The target was a bacterial ChrR-like cupin domain-containing protein, possibly represented here by just one domain. Its binding site lay across β-strands and the loops beside them.

Target sequence: MLSPTDSIVFSNLLEKAVTLRNSDEWDEFRPGVTAHWLYHEDGDGPSAVLLRYQPGARVTEHEHVGYEHMFVLDGDQFDEHGSYPAGSFVVNPPGTCHSPGSVGGCVALLIYERAVRFIDEP

Starting binder, a helical minibinder of 85 residues: QSAFDAFWELAAIIYAKAEEQGQDEEARSLIQDFFDKFAEAKGRSDDETLAEALEAFADRLEDDDFEFKKDGFEEIFDEFFKKHQ

Here is the predicted structure of the unmutated complex.
């Protein structure tokens, strides 16, 4: 994806999270987690993405290399540090680690400065 | 298997059963409480953390102001405790 040269607007993300949730407009991301990219440069550079967790999906433990900002749009997400219902905004500074997941499924907006690093992968 | 992994497994099973019964919204509230209690216990032994989370779960189910149909959940707990002894 080429870097944008002007501001980009994505209106109505709360409504869109619900309407997209059951669509097939998602790319594979991790087991049980799919992505609807809003902005994504090649490599591990900046990105903004809607992630859809299927019920019971977990992502293996990973480290945040840059800042990660997450806004839960629909459903609930959970990790070792607690619960994050819809409306939660989470800031994960560089160096923090977790293994998040969703029991009932969720859609969240993720804004990554850098791609995360999975603990079990080089 | 870590206490968090075991707790996660139980939460997923509880939610799936509650969804079959049309009680998934009540189950979400319950599960949020449990994950938050698990996080509050961080820094204790894994066994103490899991025991506190399970105790909070049992207390919540006995609460008069929490409307949750318990049919079929006893079997889930029995199987879970057999598996994780």
């Amino acid at each position: 994806m080429l870097s944008p040269t002007d501001s980009i607007v994505f209106s109505n993300l709360l409504e869109k999270a619900v309407t997209l949730r059951n669509s097939d407009e998602w790319d594979e991301f991790r087991p049980g987690v799919t992505a609807h990219w809003l902005y994504h440069e090649d490599g591990d550079g900046p990105s903004a993405v809607l992630l859809r967790y299927q019920p019971g999906a977990r992502v293996t433990e990973h480290e945040h290399v840059g800042y990660e900002h997450m806004f839960v749009l629909d459903g609930d997400q959970f990790d070792e540090h607690g619960s994050y219902p819809a409306g939660s905004f989470v800031v994960n500074p560089p160096g923090t680690c977790h293994s998040p997941g969703s029991v009932g499924g969720c859609v969240a907006l993720l804004i990554y400065e850098r791609a995360v690093r999975f603990i079990d992968e080089p | 298997q870590s206490a968090f992994d075991a707790f996660w497994e139980l939460a997923a099973i509880i939610y799936a059963k509650a969804e079959e019964q049309g009680q998934d919204e009540e189950a979400r509230s319950l599960i949020q409480d449990f994950f938050d209690k698990f996080a509050e216990a961080k820094g204790r032994s894994d066994d103490e953390t899991l025991a506190e989370a399970l105790e909070a779960f049992a207390d919540r189910l006995e609460d008069d102001d929490f409307e949750f149909k318990k049919d079929g959940f006893e079997e889930i707990f029995d199987e879970f405790f057999k598996k994780h002894q």

On the target, the strands contributed Asp76, Phe78, Asp79, Gly82 and Ser83, while the loops included Pro55 to Arg58, Glu80, His81 and Gly101 to Gly104. The binder met them with helix 1 (Phe4, Asp5, Trp8, Tyr15) and helix 2 (Ile31, Gln32, Phe35, Asp36, Ala39). All structures and changes in binding were predicted by computation, and none was confirmed by measurement. Each mutant was built on the best design so far, called the parent, and compared with it.

What W8K produced was much weaker predicted binding. Trp8 in helix 1 had rested against the target's Arg58, Phe78 and Gly101 to Val103, whereas the mutant could not be placed reliably. Lysine probably failed to replace the broad ring and brought a positive charge close to Arg58.

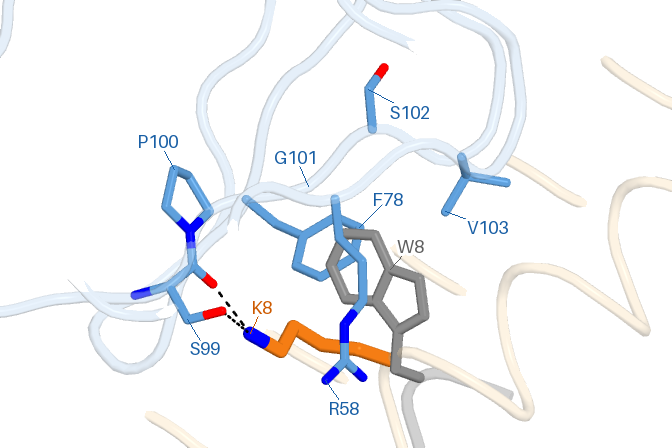
W8K near target Arg58, Phe78 and Val103, with the old side chain gray, the new one orange and target residues blue. In every panel, a dashed line is a polar contact in that particular model; the text follows the consensus of the predictions, so the two can differ.

The F35Y mutant was modelled as a worse binder than the parent. Phe35 in helix 2 had lain against the target's hydrophobic Phe78 and Val103. The added hydroxyl may have been hard to accommodate there, though the mutant's pose was too uncertain to tell.

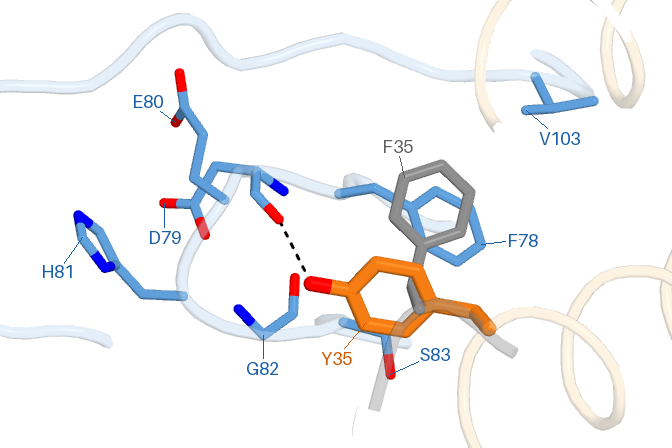
F35Y beside target Phe78, Ser83 and Val103.

Together, W8Y, K42P and F57L were predicted to disfavor binding. Tyr8 hydrogen-bonded to the backbone of target Ala57 and Ser102 but lacked tryptophan's contact with Phe78. Pro42 lost a faint touch on target His81 and may have strained helix 2, while binder position 57 in helix 3 stayed off the interface. No single change could be blamed.

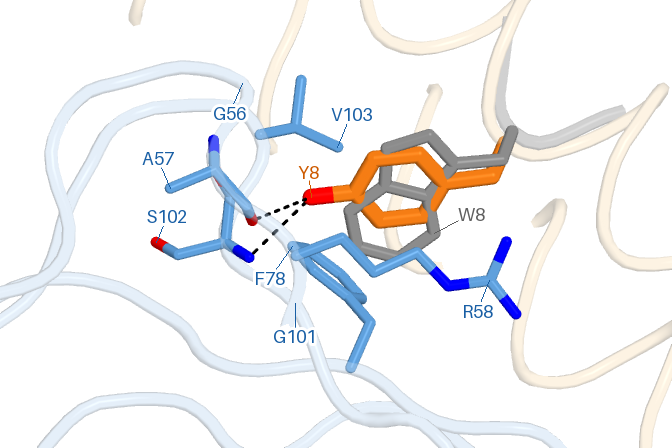
W8Y with target Ala57, Arg58 and Ser102.

The model suggested that W8F left affinity higher than before. Phe8 retained the packing on target Arg58 and Gly101 to Val103, exchanging Phe78 for Gly56. The smaller ring may have sat more comfortably against these glycine-containing loops. This mutant became the parent.

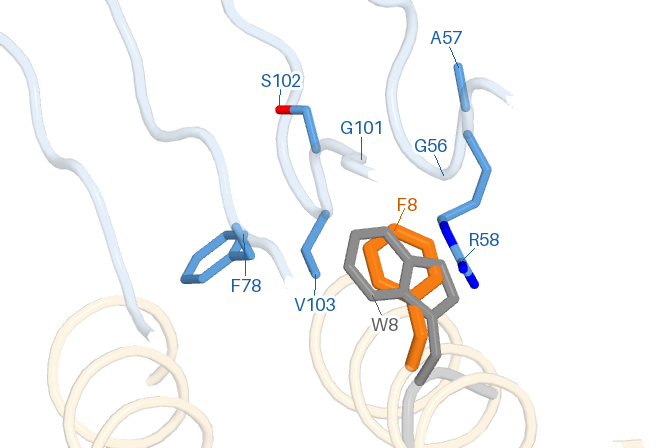
W8F among target Gly56, Arg58, Gly101 and Val103.

Next to the parent, Q32N was predicted to bind about equally well. The shorter amide in helix 2 preserved the hydrogen bond to target Asp76 and the packing on Ser83, and also touched Phe78. Either amide apparently served, and the parent kept Gln32.

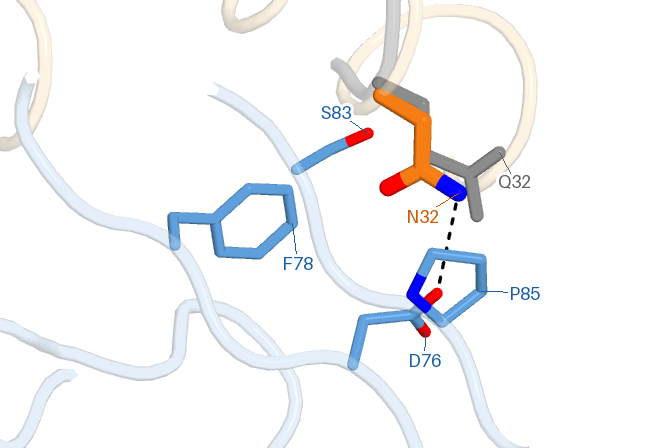
Q32N facing target Asp76, Phe78 and Ser83.

Given Y15S, R28E and F35H, computed binding dropped sharply. No dependable pose emerged. In the parent, Tyr15 had covered target Val103 and Gly104, Arg28 had formed a salt bridge with Asp76, and Phe35 had met Phe78 and Val103. Removing hydrophobic surface and turning an attraction into a repulsion could both have contributed.

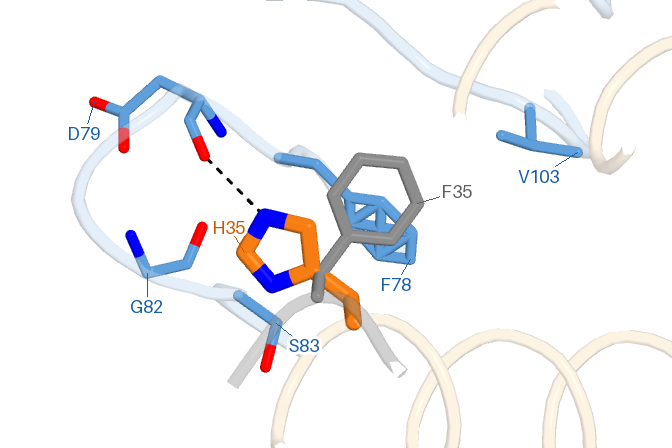
F35H near target Phe78 and Val103.

F8M produced weaker binding in the prediction. Met8 still reached target Arg58 and Gly101 but let go of Gly56, Ser102 and Val103. The binder's Phe35 also left Val103, although Ala11 gained contact with it. A flexible hydrophobic chain seemed a poor substitute for a flat ring.

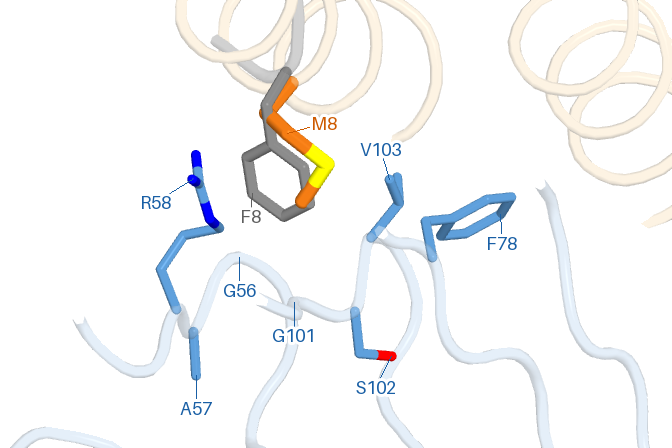
F8M with target Arg58, Gly101 and Val103.

The mutant carrying F4Y, F38Y and F68L was a worse predicted binder than the parent. Tyr4 kept its packing on target Arg58, Asp79 and Glu80 and added a hydrogen bond to the Asp79 backbone. Binder position 38 still only grazed Glu80, and loop position 68 stayed clear of the target. These contacts did not explain the decline.

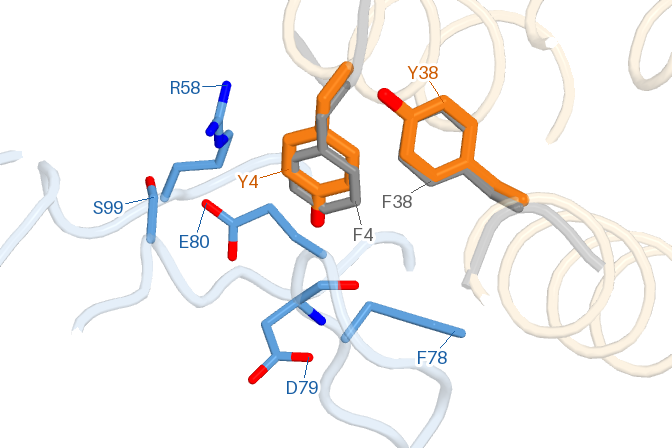
F4Y and F38Y near target Arg58, Asp79 and Glu80.

Within the binding region, A12V, Q32N and D36N together favored binding in the model. Val12 in helix 1 packed against target Gly56 and Val103, which alanine had only brushed. Asn32 kept the bond to Asp76 and added Phe78 packing and a backbone hydrogen bond with Ser83. Asn36 bonded to Ser83 as aspartate had, but without a negative charge near this acidic site. Since Q32N alone had been neutral, the gain probably needed one or both of the other changes. All three were carried into the new parent.

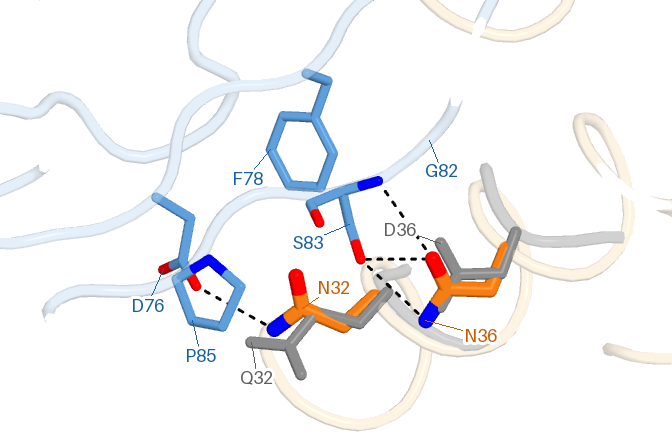
Q32N and D36N beside target Asp76, Phe78 and Ser83.

The model suggested that D5N, A11M and F35L left affinity far lower than before. Asn5 reduced the salt bridge with target Arg58 to a hydrogen bond, and Leu35 held Phe78 but not Val103. Met11 stayed on Val103, and the binder's Gln1 picked up Glu80. The lost charge pair and lost ring were both plausible causes.

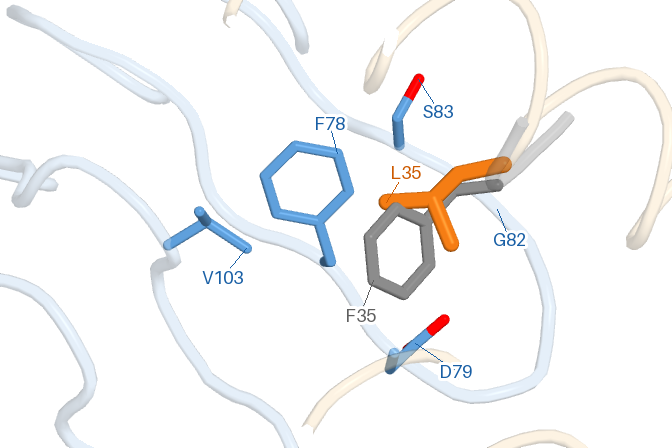
F35L near target Phe78 and Val103.

Compared with the parent, the F8Q, V12M and Y15L mutant was predicted to bind much worse. Gln8 bonded to the backbone of target Gly56 and touched Phe78 but abandoned Arg58 and Gly101 to Val103. Met12 extended to Pro55, while Leu15 lost Gly104. Contacts also shifted in helix 2, where Ile31 and Asn32 left Phe78. Removing both aromatic rings may have unsettled the wider interface.

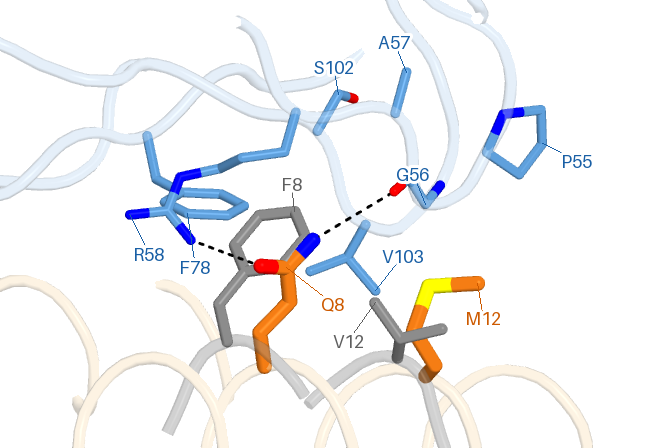
F8Q and V12M with target Pro55, Gly56, Arg58 and Val103.

With F4Q, predicted binding fell. Phe4, near the start of helix 1, had lain across target Arg58, Asp79 and Glu80, whereas glutamine offered only a hydrogen bond to the Asp79 backbone. Packing appeared to be worth more here, despite the charged surroundings.

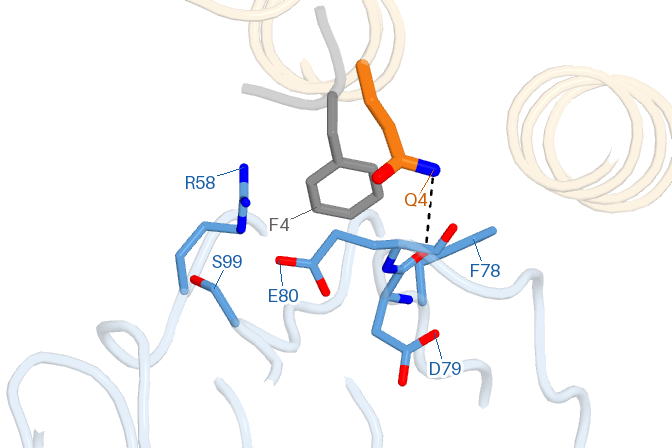
F4Q beside target Arg58, Asp79 and Glu80.

What A11V, Y15W and N36A produced was weaker modelled binding. Val11 remained on target Val103 and Trp15 on Val103 and Gly104, but Ala36 could not hydrogen-bond to Ser83. That was the visible loss, although crowding by the larger helix 1 residues could not be excluded.

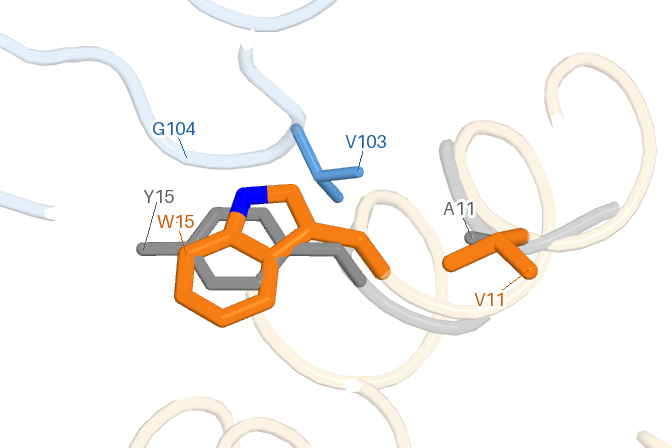
Y15W and A11V against target Val103 and Gly104.

The A11R mutant was computed to be a far worse binder than the parent. Ala11 had sat against target Val103, and arginine left the complex without a trustworthy pose. A long, charged side chain probably did not fit this hydrophobic spot.

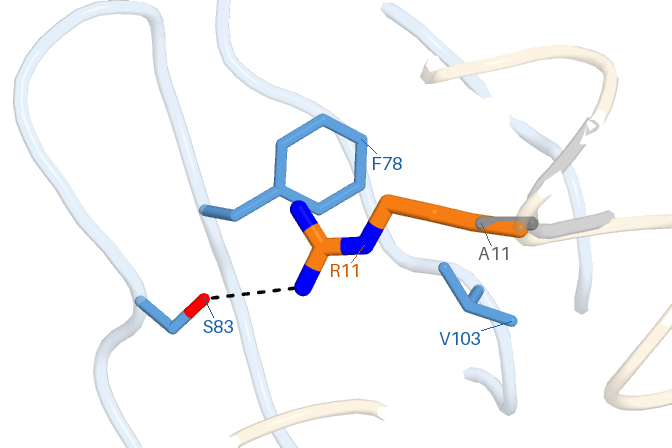
A11R near target Phe78, Ser83 and Val103.

In combination, F8Y, I31Q and K42P strongly disfavored predicted binding. Tyr8 hydrogen-bonded to the backbone of target Gly56, Ala57 and Ser102. Gln31 kept isoleucine's partners, Phe78 and Val103, but set a polar amide against them. Pro42 lost its light contact with His81, and Asn32 traded Phe78 packing for a bond to Ser83. The new hydrogen bonds did not rescue the combination, and the cause was not isolated.

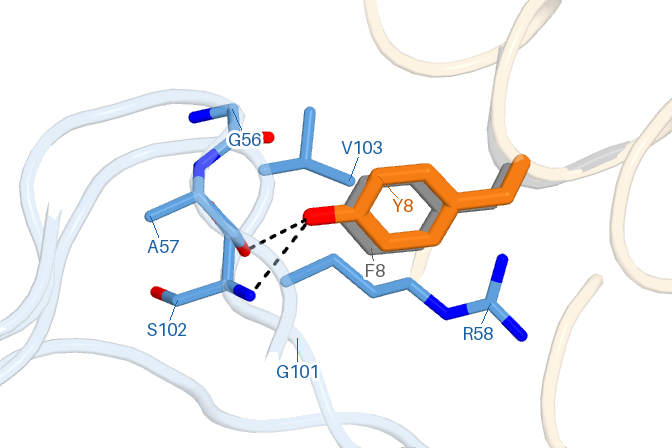
F8Y among target Gly56, Ala57, Arg58 and Ser102.

According to the model, V12P left affinity lower than before. Pro12 still touched target Gly56 and Val103, but the binder's Phe8 lost Val103. Proline lacks the backbone NH that a helix needs, so it may have distorted helix 1.

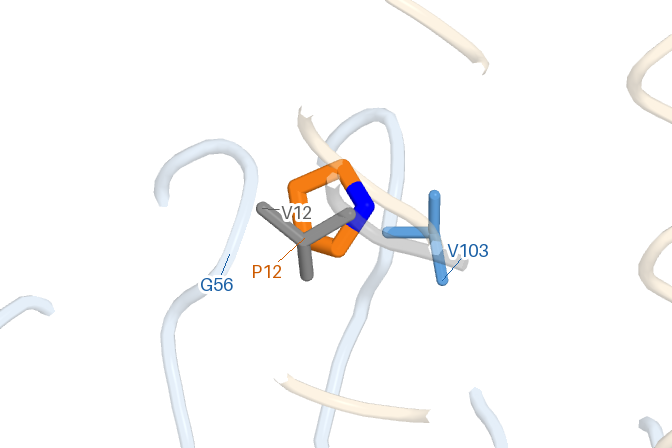
V12P beside target Gly56 and Val103.

Next to the parent, F4R was predicted to bind worse. Arg4 kept only Glu80 among the target residues that phenylalanine had covered, and brought its positive charge close to Arg58. Repulsion probably added to the cost of losing the ring.

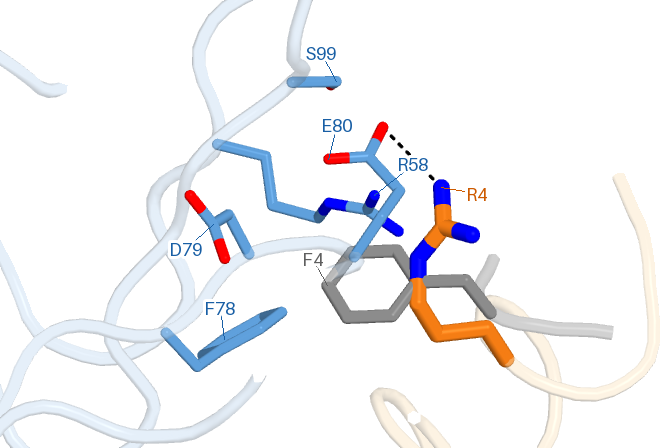
F4R near target Arg58, Asp79 and Glu80.

Given D63N, predicted binding rose. Binder position 63 in helix 3 had no lasting contact with the target before or after. Elsewhere, Phe4 and Phe7 gained packing on target Phe78, Asn32 exchanged its packing on Phe78 and Ser83 for a hydrogen bond to Ser83, and Phe35 left Val103. The effect was presumably indirect, perhaps through removing a negative charge from an acidic binder facing an acidic target. This mutant became the parent.

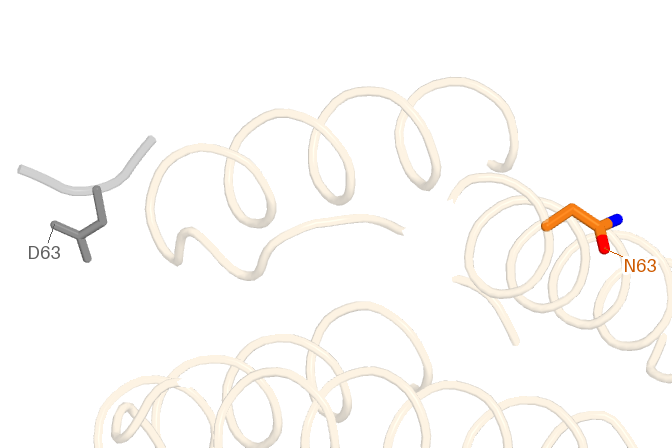
D63N, with the old binder laid onto the new pose and no target residue close enough to draw.

R44K, L61V and F68L together produced weaker predicted binding. None of these binder positions, in helix 2, helix 3 and a loop respectively, held a stable target contact in either design. Nevertheless, Phe4 and Phe7 left target Phe78 and Ala11 left Val103, while Val12 regained Val103 and Asn32 regained Phe78. Smaller hydrophobic residues may have altered how the helices were supported.

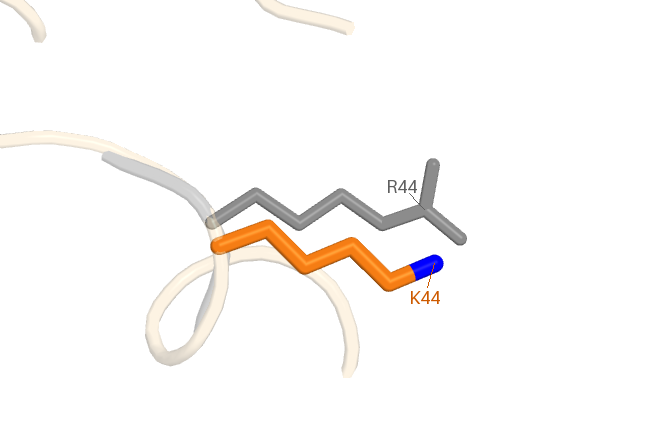
R44K, with the old binder laid onto the new pose and no target residue near enough to show.

The best design overall was the D63N mutant, which also carried W8F, A12V, Q32N and D36N. It had a confidently modelled interface and was predicted to bind far better than the starting binder.

Final sequence: QSAFDAFFELAVIIYAKAEEQGQDEEARSLINDFFNKFAEAKGRSDDETLAEALEAFADRLENDDFEFKKDGFEEIFDEFFKKHQ

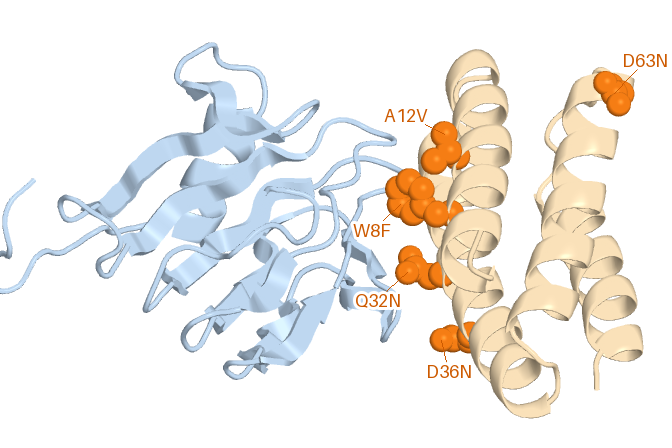
The final complex, with the target pale blue, the binder pale orange and side chains that differ from the start as orange spheres.

The predictions favored a binder that covered the target's Phe78, Val103 and neighboring loops with well-fitting hydrophobic side chains. Phenylalanine did best at binder position 8, against Gly56, Arg58 and Gly101 to Val103. It was also preferred at position 4, over Arg58 and Phe78 to Glu80, and at position 35, on Phe78. Phe7, a small Ala11, Val12, Tyr15 and Ile31 completed this surface, although not all were tested individually.

Around it, the favored design paired binder Asp5 with target Arg58, laid Arg28 against Asp76, and used an amide at position 32 to bond to Asp76 and Ser83. Asn36 bonded to Ser83 in earlier parents but was not among the final contacts. The predictions argued against positive charge at binder positions 4, 8 and 11, proline at 12, a hydroxyl on the ring at 35, and giving up aromatic packing for an extra hydrogen bond.